# A nanobody on the helical face of an HD domain: how each substitution changed the interface

## The target and its site

The target is an HD domain-containing protein from Bacillota, possibly one domain of a longer chain. HD domains are named for conserved histidine and aspartate residues that typically bind metal.

Target sequence: MNIKQAISYAARKHDGQKRKVDDVPYISHPFQVGMLLLQHGHKEEVVIAGLLHDVVEDTDGTLDEIEAMFGKEVASLVSYASEPDKSLSWEERKKHTIETIKTASVGAKLVVCADKIDNLSSLLQNEKELGESMWDSFKRDKSAQQWYYSNIYRSLTFGLKENEHPKLFDDFKKMLDIFV

The binder is a nanobody, a single antibody domain that contacts its target mainly through three loops, CDR1, CDR2 and CDR3.

Starting binder sequence: QVQLQESGGGTVQPGGSLKLSCSAAPEDISIIRSVGWFRQAPGQEREFVAGIMLFGGGTYYADSVKGRFTISRDNAMNAVYLQMNSVKAEDTAVYYCAAGFFFLLQMRESDVFYWGQGTQVTVSS

Residues are numbered sequentially along each chain as shown. All structures and binding outcomes here are computed predictions, and experiments might show something different.

The site is almost entirely helical. One part offers the target's Q32, M35, L36, L38 and Q39, a mostly greasy strip with amides at its edges. Another offers D118, S121, S122, L124, Q125, K128 and E129, which is more polar and charged. A third offers K167, D171, K174, M175 and I178, with R19 contributed by a nearby loop.

In the starting model, the binder's CDR1 met the third group: D28 paired with target K174, S30 hydrogen-bonded there, and I31 lay on D171, K174 and M175. R33 reached L36 and Q39. In CDR2, M53 touched M35 and F55 covered L38 and Q39. CDR3 supplied a run of phenylalanines, F101, F102 and F103, followed by S110, V112 and F113 near Q125.

## The tip of CDR3

The first mutant combined G100→A + F102→K. The binder's G100 had no steady contact with the target, while F102 lay against Q32, S121, S122 and Q125. Predicted affinity was higher, and this mutant became the baseline. K102 kept its contact with Q32, S121 and S122, and added a salt bridge to D118 and a hydrogen bond to S122. Elsewhere, the binder's R33 gained a salt bridge with D171. A positive side chain probably suits the acidic D118 better than an uncharged ring, but the two substitutions were made together, so the gain cannot be assigned to either.

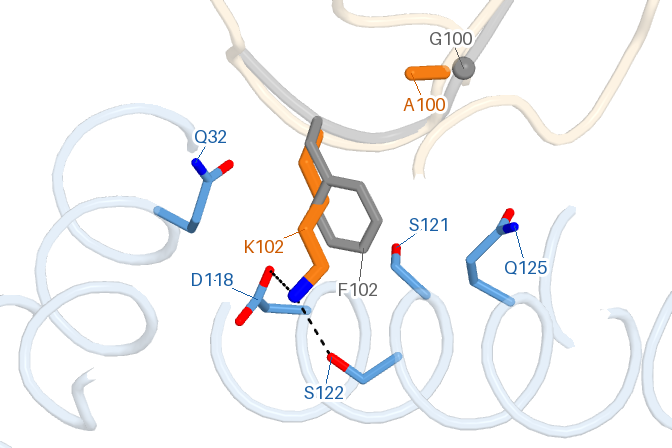
Close-up of F102→K and G100→A, with the old side chains gray, the new ones orange and target residues Q32, D118, S121, S122 and Q125 blue. Dashes in these pictures mark polar contacts in a single prediction; a bond that most other predictions lack is treated as absent in the text.

## CDR1's edge and the far end of CDR3

The next mutant carried E27→D + V112→H. In the baseline, the backbone of E27 hydrogen-bonded to target K174, and the backbone of V112 did the same with Q125. The pair was computed to be unfavorable, with lower predicted affinity, so the baseline stayed as it was. D27 kept only a slight contact with K174. H112 retained its backbone bond and reached further, touching Q125, N126, E129 and L130 and hydrogen-bonding to N126. Its neighborhood shifted, however: S110 lost its backbone bond to Q125, and F113 lost its contact with L124 and Q125. Those losses may have outweighed the new contacts, though the pair does not show which substitution cost more.

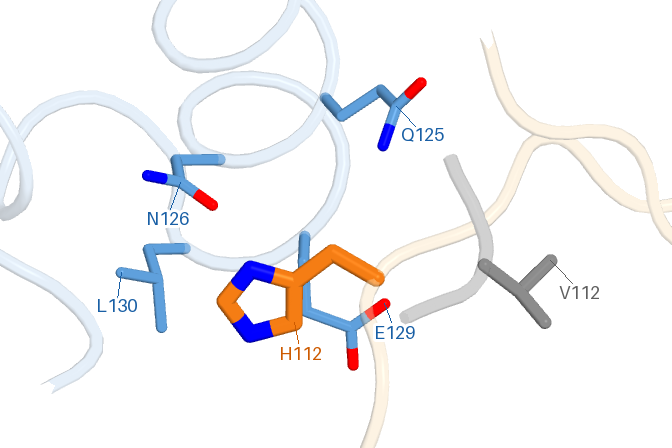
Close-up of V112→H near target residues Q125, N126, E129 and L130, with the old binder laid onto the new pose.

## The aromatic run of CDR3

F103→Q + Y114→L came next. F103 was among the most embedded binder residues: its ring lay on Q32, M35, L36 and Q39, and its backbone hydrogen-bonded to Q32. Y114 only grazed I178. Predicted affinity was far lower, and the mutant was dropped. The model no longer placed the binder with confidence, so there are no new contacts to interpret. A polar amide is likely a poor replacement for an aromatic ring beside M35 and L36, although Y114→L may also have contributed.

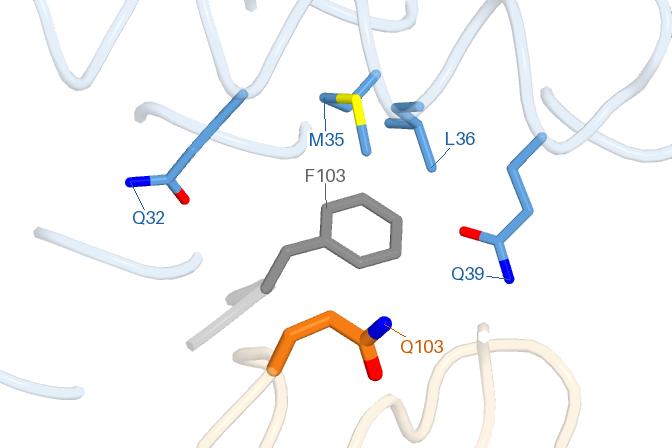
Close-up of F103→Q, with target residues Q32, M35, L36 and Q39.

F101→H was tested alone. The phenylalanine lay against S121, L124 and M175, joining two parts of the site. The substitution was computed to be strongly unfavorable, and the baseline was kept. Here too, the binder had no reliable predicted placement. Histidine is aromatic but more polar than phenylalanine, which probably suits it less to the greasy L124 and M175.

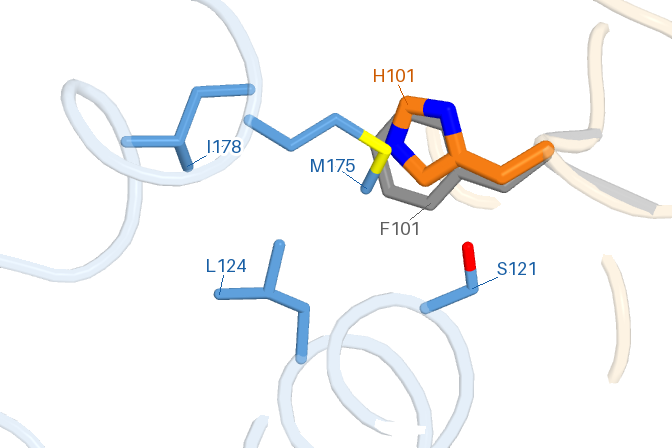
Close-up of F101→H, laid onto the earlier design's pose, with target residues S121, L124, M175 and I178.

## CDR1 and CDR2 on the helices

The next mutant paired S30→G + F55→W. S30 hydrogen-bonded to target K174, and F55 covered L38 and Q39. Predicted affinity was lower, and neither substitution was carried forward. W55 still covered L38 and Q39, so the larger ring brought no additional target residue into contact. G30, which has no side chain to hydrogen-bond with, only brushed K167 and D171. The lost hydrogen bond is a plausible cause, but the pair leaves the cost of tryptophan unresolved.

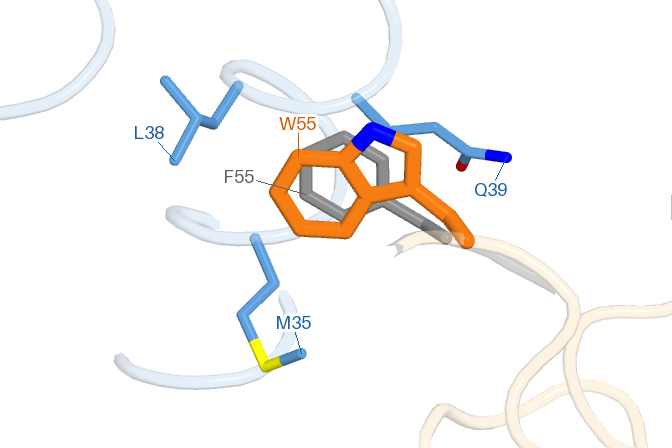
Close-up of F55→W, with target residues M35, L38 and Q39.

D28→L was a single substitution. D28 had paired with K174 in the starting model, but in the current baseline it made no steady contact with the target. Predicted affinity was higher, and L28 joined the baseline. The contacts do not explain this: L28 merely skimmed I178, while the backbone bond from E27 to K174 and the hydrogen bond from R33 to Q39 both disappeared from the model.

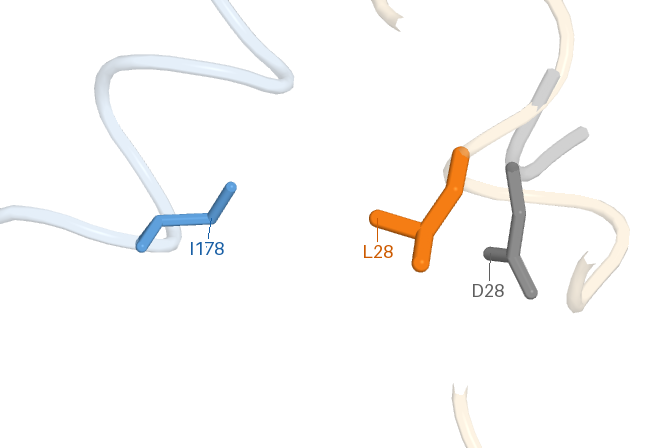
Close-up of D28→L, with target residue I178.

## CDR2 and position 112

G58→F + V112→L changed one residue in CDR2 and one in CDR3. G58 had no steady contact with the target, and V112 held Q125 through its backbone. The combination was computed to be favorable, and it became the new baseline. F58 still made no steady contact, and L112 kept the same backbone bond. The one listed gain was next door, where S110 now also touched E129. That is too little to account confidently for the improvement, or to divide it between the two substitutions.

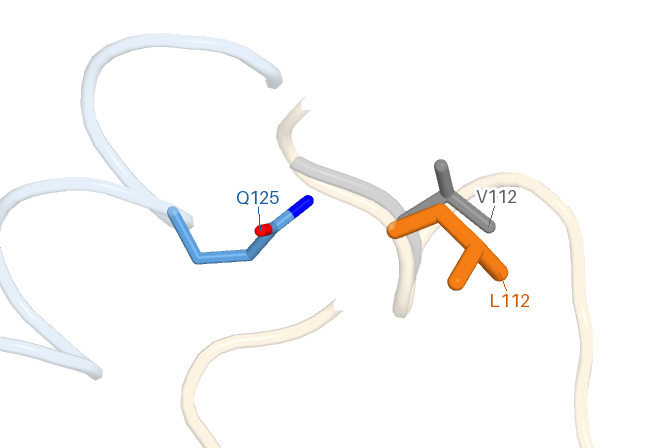
Close-up of V112→L, with target residue Q125.

## F103 and the residues around it

F55→A + F103→L shortened two aromatic residues together. F55 lay on L38 and Q39; F103 covered Q32, M35, L36 and Q39 while its backbone held Q32. Predicted affinity fell far below the baseline, which was retained. A55 touched only Q39. L103 kept the backbone bond but, of the side-chain contacts, only the one with M35. The binder's M53 also lost its contact with M35. Two smaller side chains probably left the greasy strip less well covered.

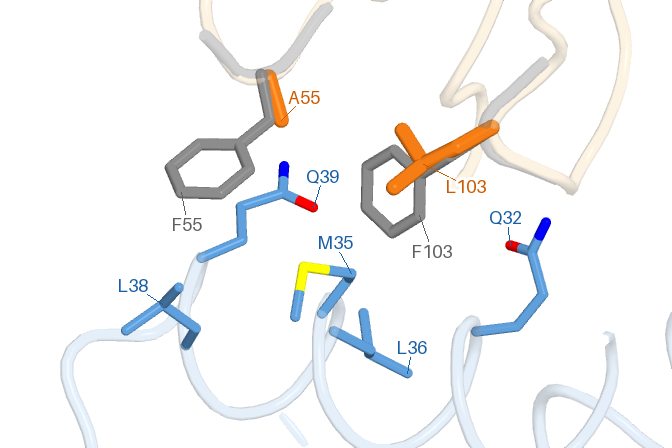
Close-up of F103→L and F55→A, with target residues Q32, M35, L36, L38 and Q39.

F103→L was then tried by itself, with F55 intact. Its predicted affinity was again lower, but the drop was smaller than for the double mutant, and the baseline did not change. The contacts at L103 were the same as before: the backbone bond to Q32 and contact with M35, with M53 again detached from M35. Leucine is greasy but lacks the flat ring, which likely explains its reduced coverage. The comparison also suggests that F55→A added a cost of its own.

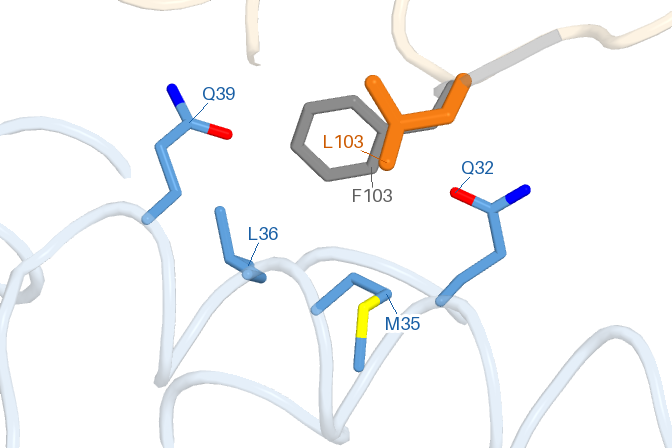
Close-up of F103→L, with target residues Q32, M35, L36 and Q39.

F113→Y changed a ring that lay against L124, Q125 and K128, in a residue whose backbone also hydrogen-bonded to Q125. Predicted affinity was essentially unchanged, and F113 was kept. Y113 touched the same three target residues, although the backbone bond was no longer listed. The two side chains are both aromatic and similar in size, which fits the neutral result.

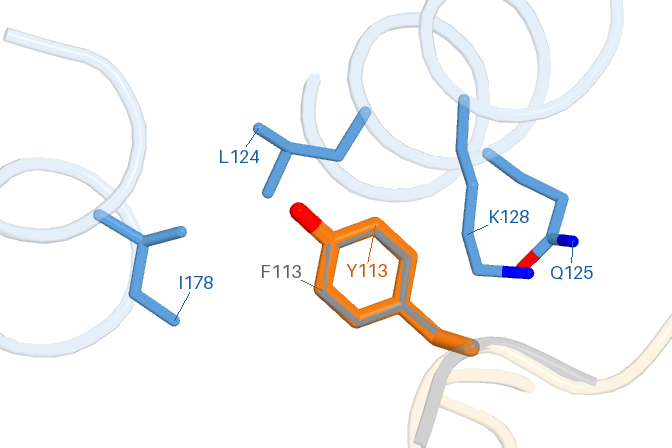
Close-up of F113→Y, with target residues L124, Q125, K128 and I178.

F103→L + D111→G returned to position 103 with a different partner. F103 had its usual broad contact, whereas D111 had only a marginal one with Q125. The mutant was computed to be highly unfavorable and was set aside. The model gave no dependable placement for it. Since F103→L alone had cost less, D111→G probably made matters worse, but D111's slight contact with the target does not explain why.

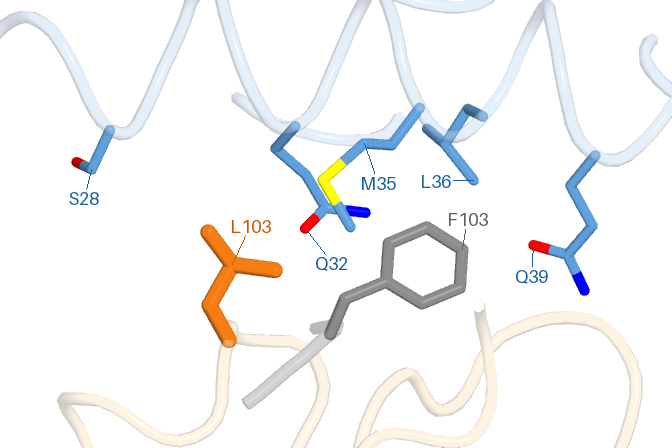
Close-up of F103→L, with target residues S28, Q32, M35, L36 and Q39.

## The Q125, K128 and E129 corner

L112→E + Y114→N placed two polar side chains near this corner. L112 held Q125 through its backbone, and Y114 grazed I178. Predicted affinity was far lower, leaving the baseline in place. E112 touched Q125, K128 and E129 but lost the backbone bond, while N114 gained a hydrogen bond to K128. S110 lost both its backbone bond to Q125 and its contact with E129, and F101 lost I178. Placing a negative side chain beside the target's own negative E129 was probably unhelpful.

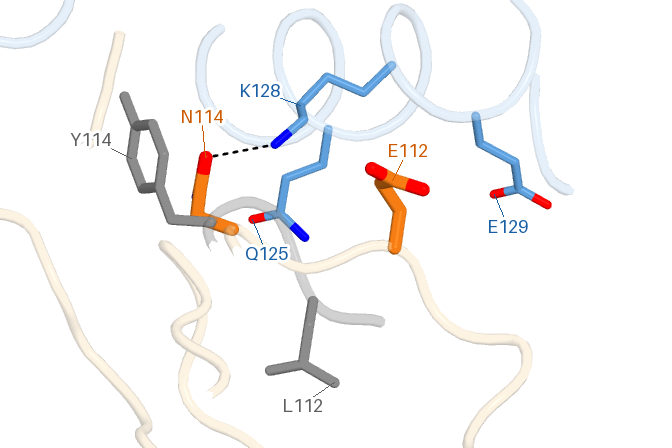
Close-up of L112→E and Y114→N near target residues Q125, K128 and E129, with the old binder laid onto the new pose.

L112→E was also tested alone, with Y114 restored. The result was still far lower predicted affinity, and L112 remained. This time E112 kept the backbone bond to Q125 and lay against E129. Y114 gained contact with K128, but S110 again lost Q125 and E129, and F113 lost L124. Glutamate was therefore enough to cause a large predicted loss without Y114→N, in keeping with repulsion from E129.

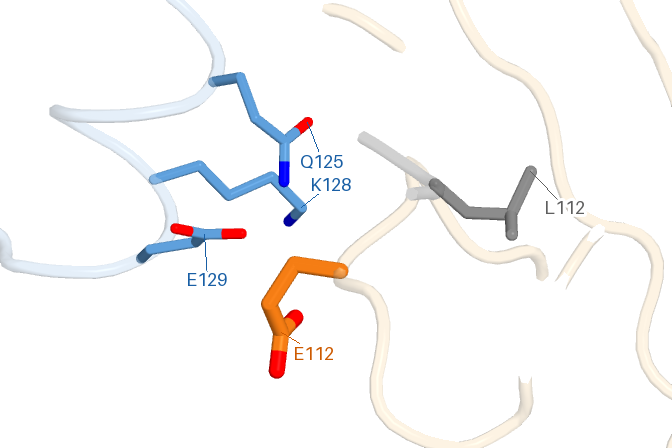
Close-up of L112→E near target residues Q125, K128 and E129, with the old binder laid onto the new pose.

## Position 102, and 112 once more

K102→L removed the charge at the tip of CDR3. K102 touched Q32, S121 and S122, paired with D118 and hydrogen-bonded to S122, despite sitting near the like-charged R19. Predicted affinity was far lower, and K102 stayed. L102 touched only Q32. Leucine can form neither a salt bridge nor a side-chain hydrogen bond, and losing both is the likely reason.

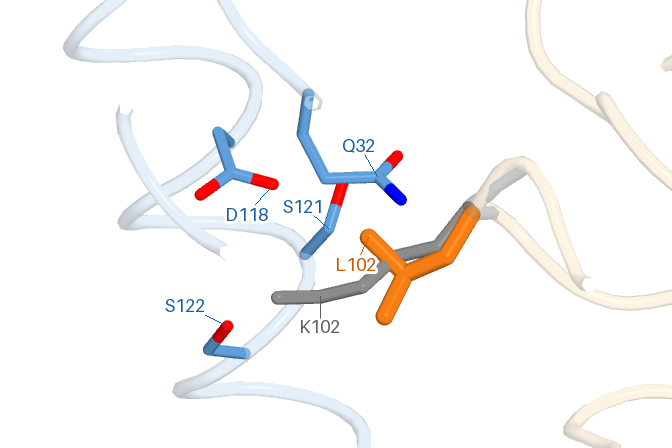
Close-up of K102→L, with target residues Q32, D118, S121 and S122.

L112→H brought histidine back to position 112, now without a change at E27. L112's contribution was its backbone bond to Q125. The substitution was computed to be unfavorable, though less severely than glutamate, and the baseline held. H112 kept that bond, touched Q125, N126, E129 and L130, and hydrogen-bonded to N126. Y114 gained Q125 and K128, and F101 gained a backbone bond to Q125 but lost I178. S110 lost its bond to Q125 and its contact with E129. As with glutamate, the disturbance around S110 may have outweighed the added contacts.

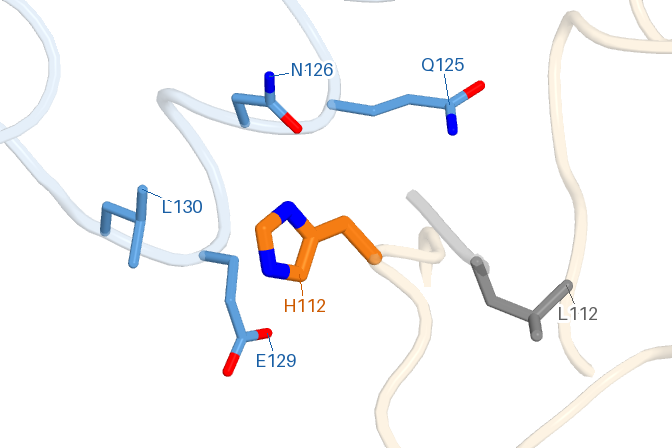
Close-up of L112→H near target residues Q125, N126, E129 and L130, with the old binder laid onto the new pose.

## R33 in CDR1

R33→V + Y114→I was the last mutant. R33 lay on L36, hydrogen-bonded to Q39 and formed a salt bridge with D171; Y114 made only light contact with I178. Predicted affinity was far lower, so the baseline stood. The binder could not be placed with confidence. Valine cannot replace arginine's charge or hydrogen bonding, which probably mattered, but a share of the loss may belong to Y114→I.

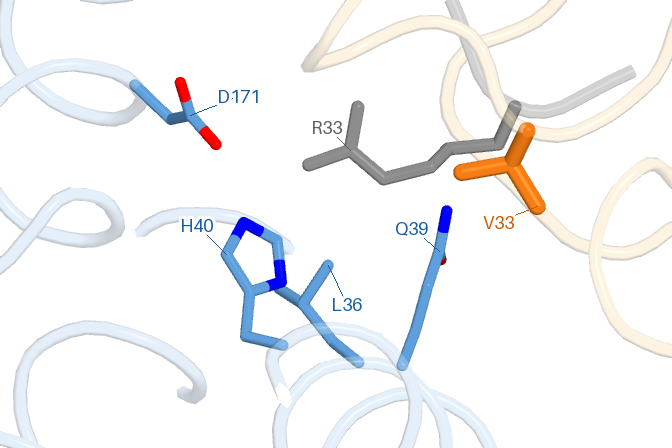
Close-up of R33→V, with target residues L36, Q39, H40 and D171.

## The best design

The best design carried D28→L, G58→F, G100→A, F102→K and V112→L. Its predicted affinity was far higher than that of the starting binder, and its modelled interface was confident.

Best binder sequence: QVQLQESGGGTVQPGGSLKLSCSAAPELISIIRSVGWFRQAPGQEREFVAGIMLFGGFTYYADSVKGRFTISRDNAMNAVYLQMNSVKAEDTAVYYCAAAFKFLLQMRESDLFYWGQGTQVTVSS

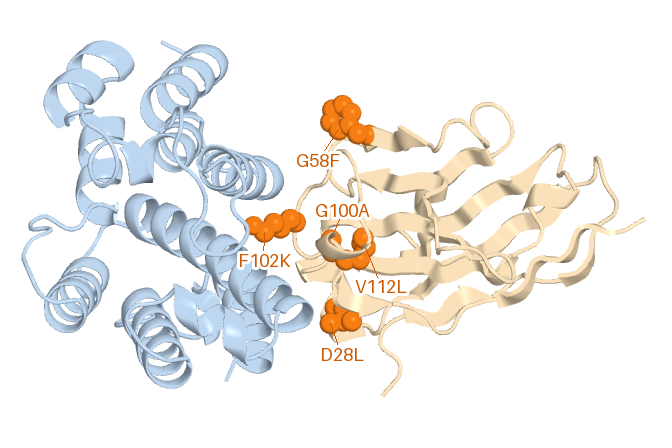
The whole complex, with the target pale blue, the binder pale orange and the side chains that differ from the start shown as orange spheres.

## What this target wants from a binder

The predictions favor an aromatic core in CDR3. At 103, phenylalanine covers Q32, M35, L36 and Q39; leucine alone was worse, and glutamine failed in a pair. At 101, phenylalanine is favored over histidine. At 113, phenylalanine and tyrosine appear interchangeable.

Position 102 calls for a positive side chain facing D118 and S122. Lysine was clearly favored over leucine, while its advantage over phenylalanine was seen only alongside G100→A. R33 also appears valuable for its links to L36, Q39 and D171, though it was tested only together with Y114.

At 112, the predictions favor a modest greasy residue that leaves the backbone bond to Q125 and the neighboring S110 undisturbed. Leucine did better than histidine or glutamate, and an acid near E129 is best avoided. Leucine's edge over valine is less certain because it arrived with G58→F.

In CDR2, keep an aromatic residue at 55 over L38 and Q39; alanine appeared costly, and tryptophan offered no visible gain. In CDR1, leucine is favored at 28 for reasons the contacts do not reveal, and S30 is worth keeping for its hydrogen bonds to D171 and K174, although its replacement was never tested alone.

The broader lesson is that more contacts did not guarantee a better prediction. Histidine at 112 reached more of the target and still lost ground, while two of the favorable mutants gained little visible contact. Around this site, the predictions favor preserving the aromatic core and matching charge before adding reach.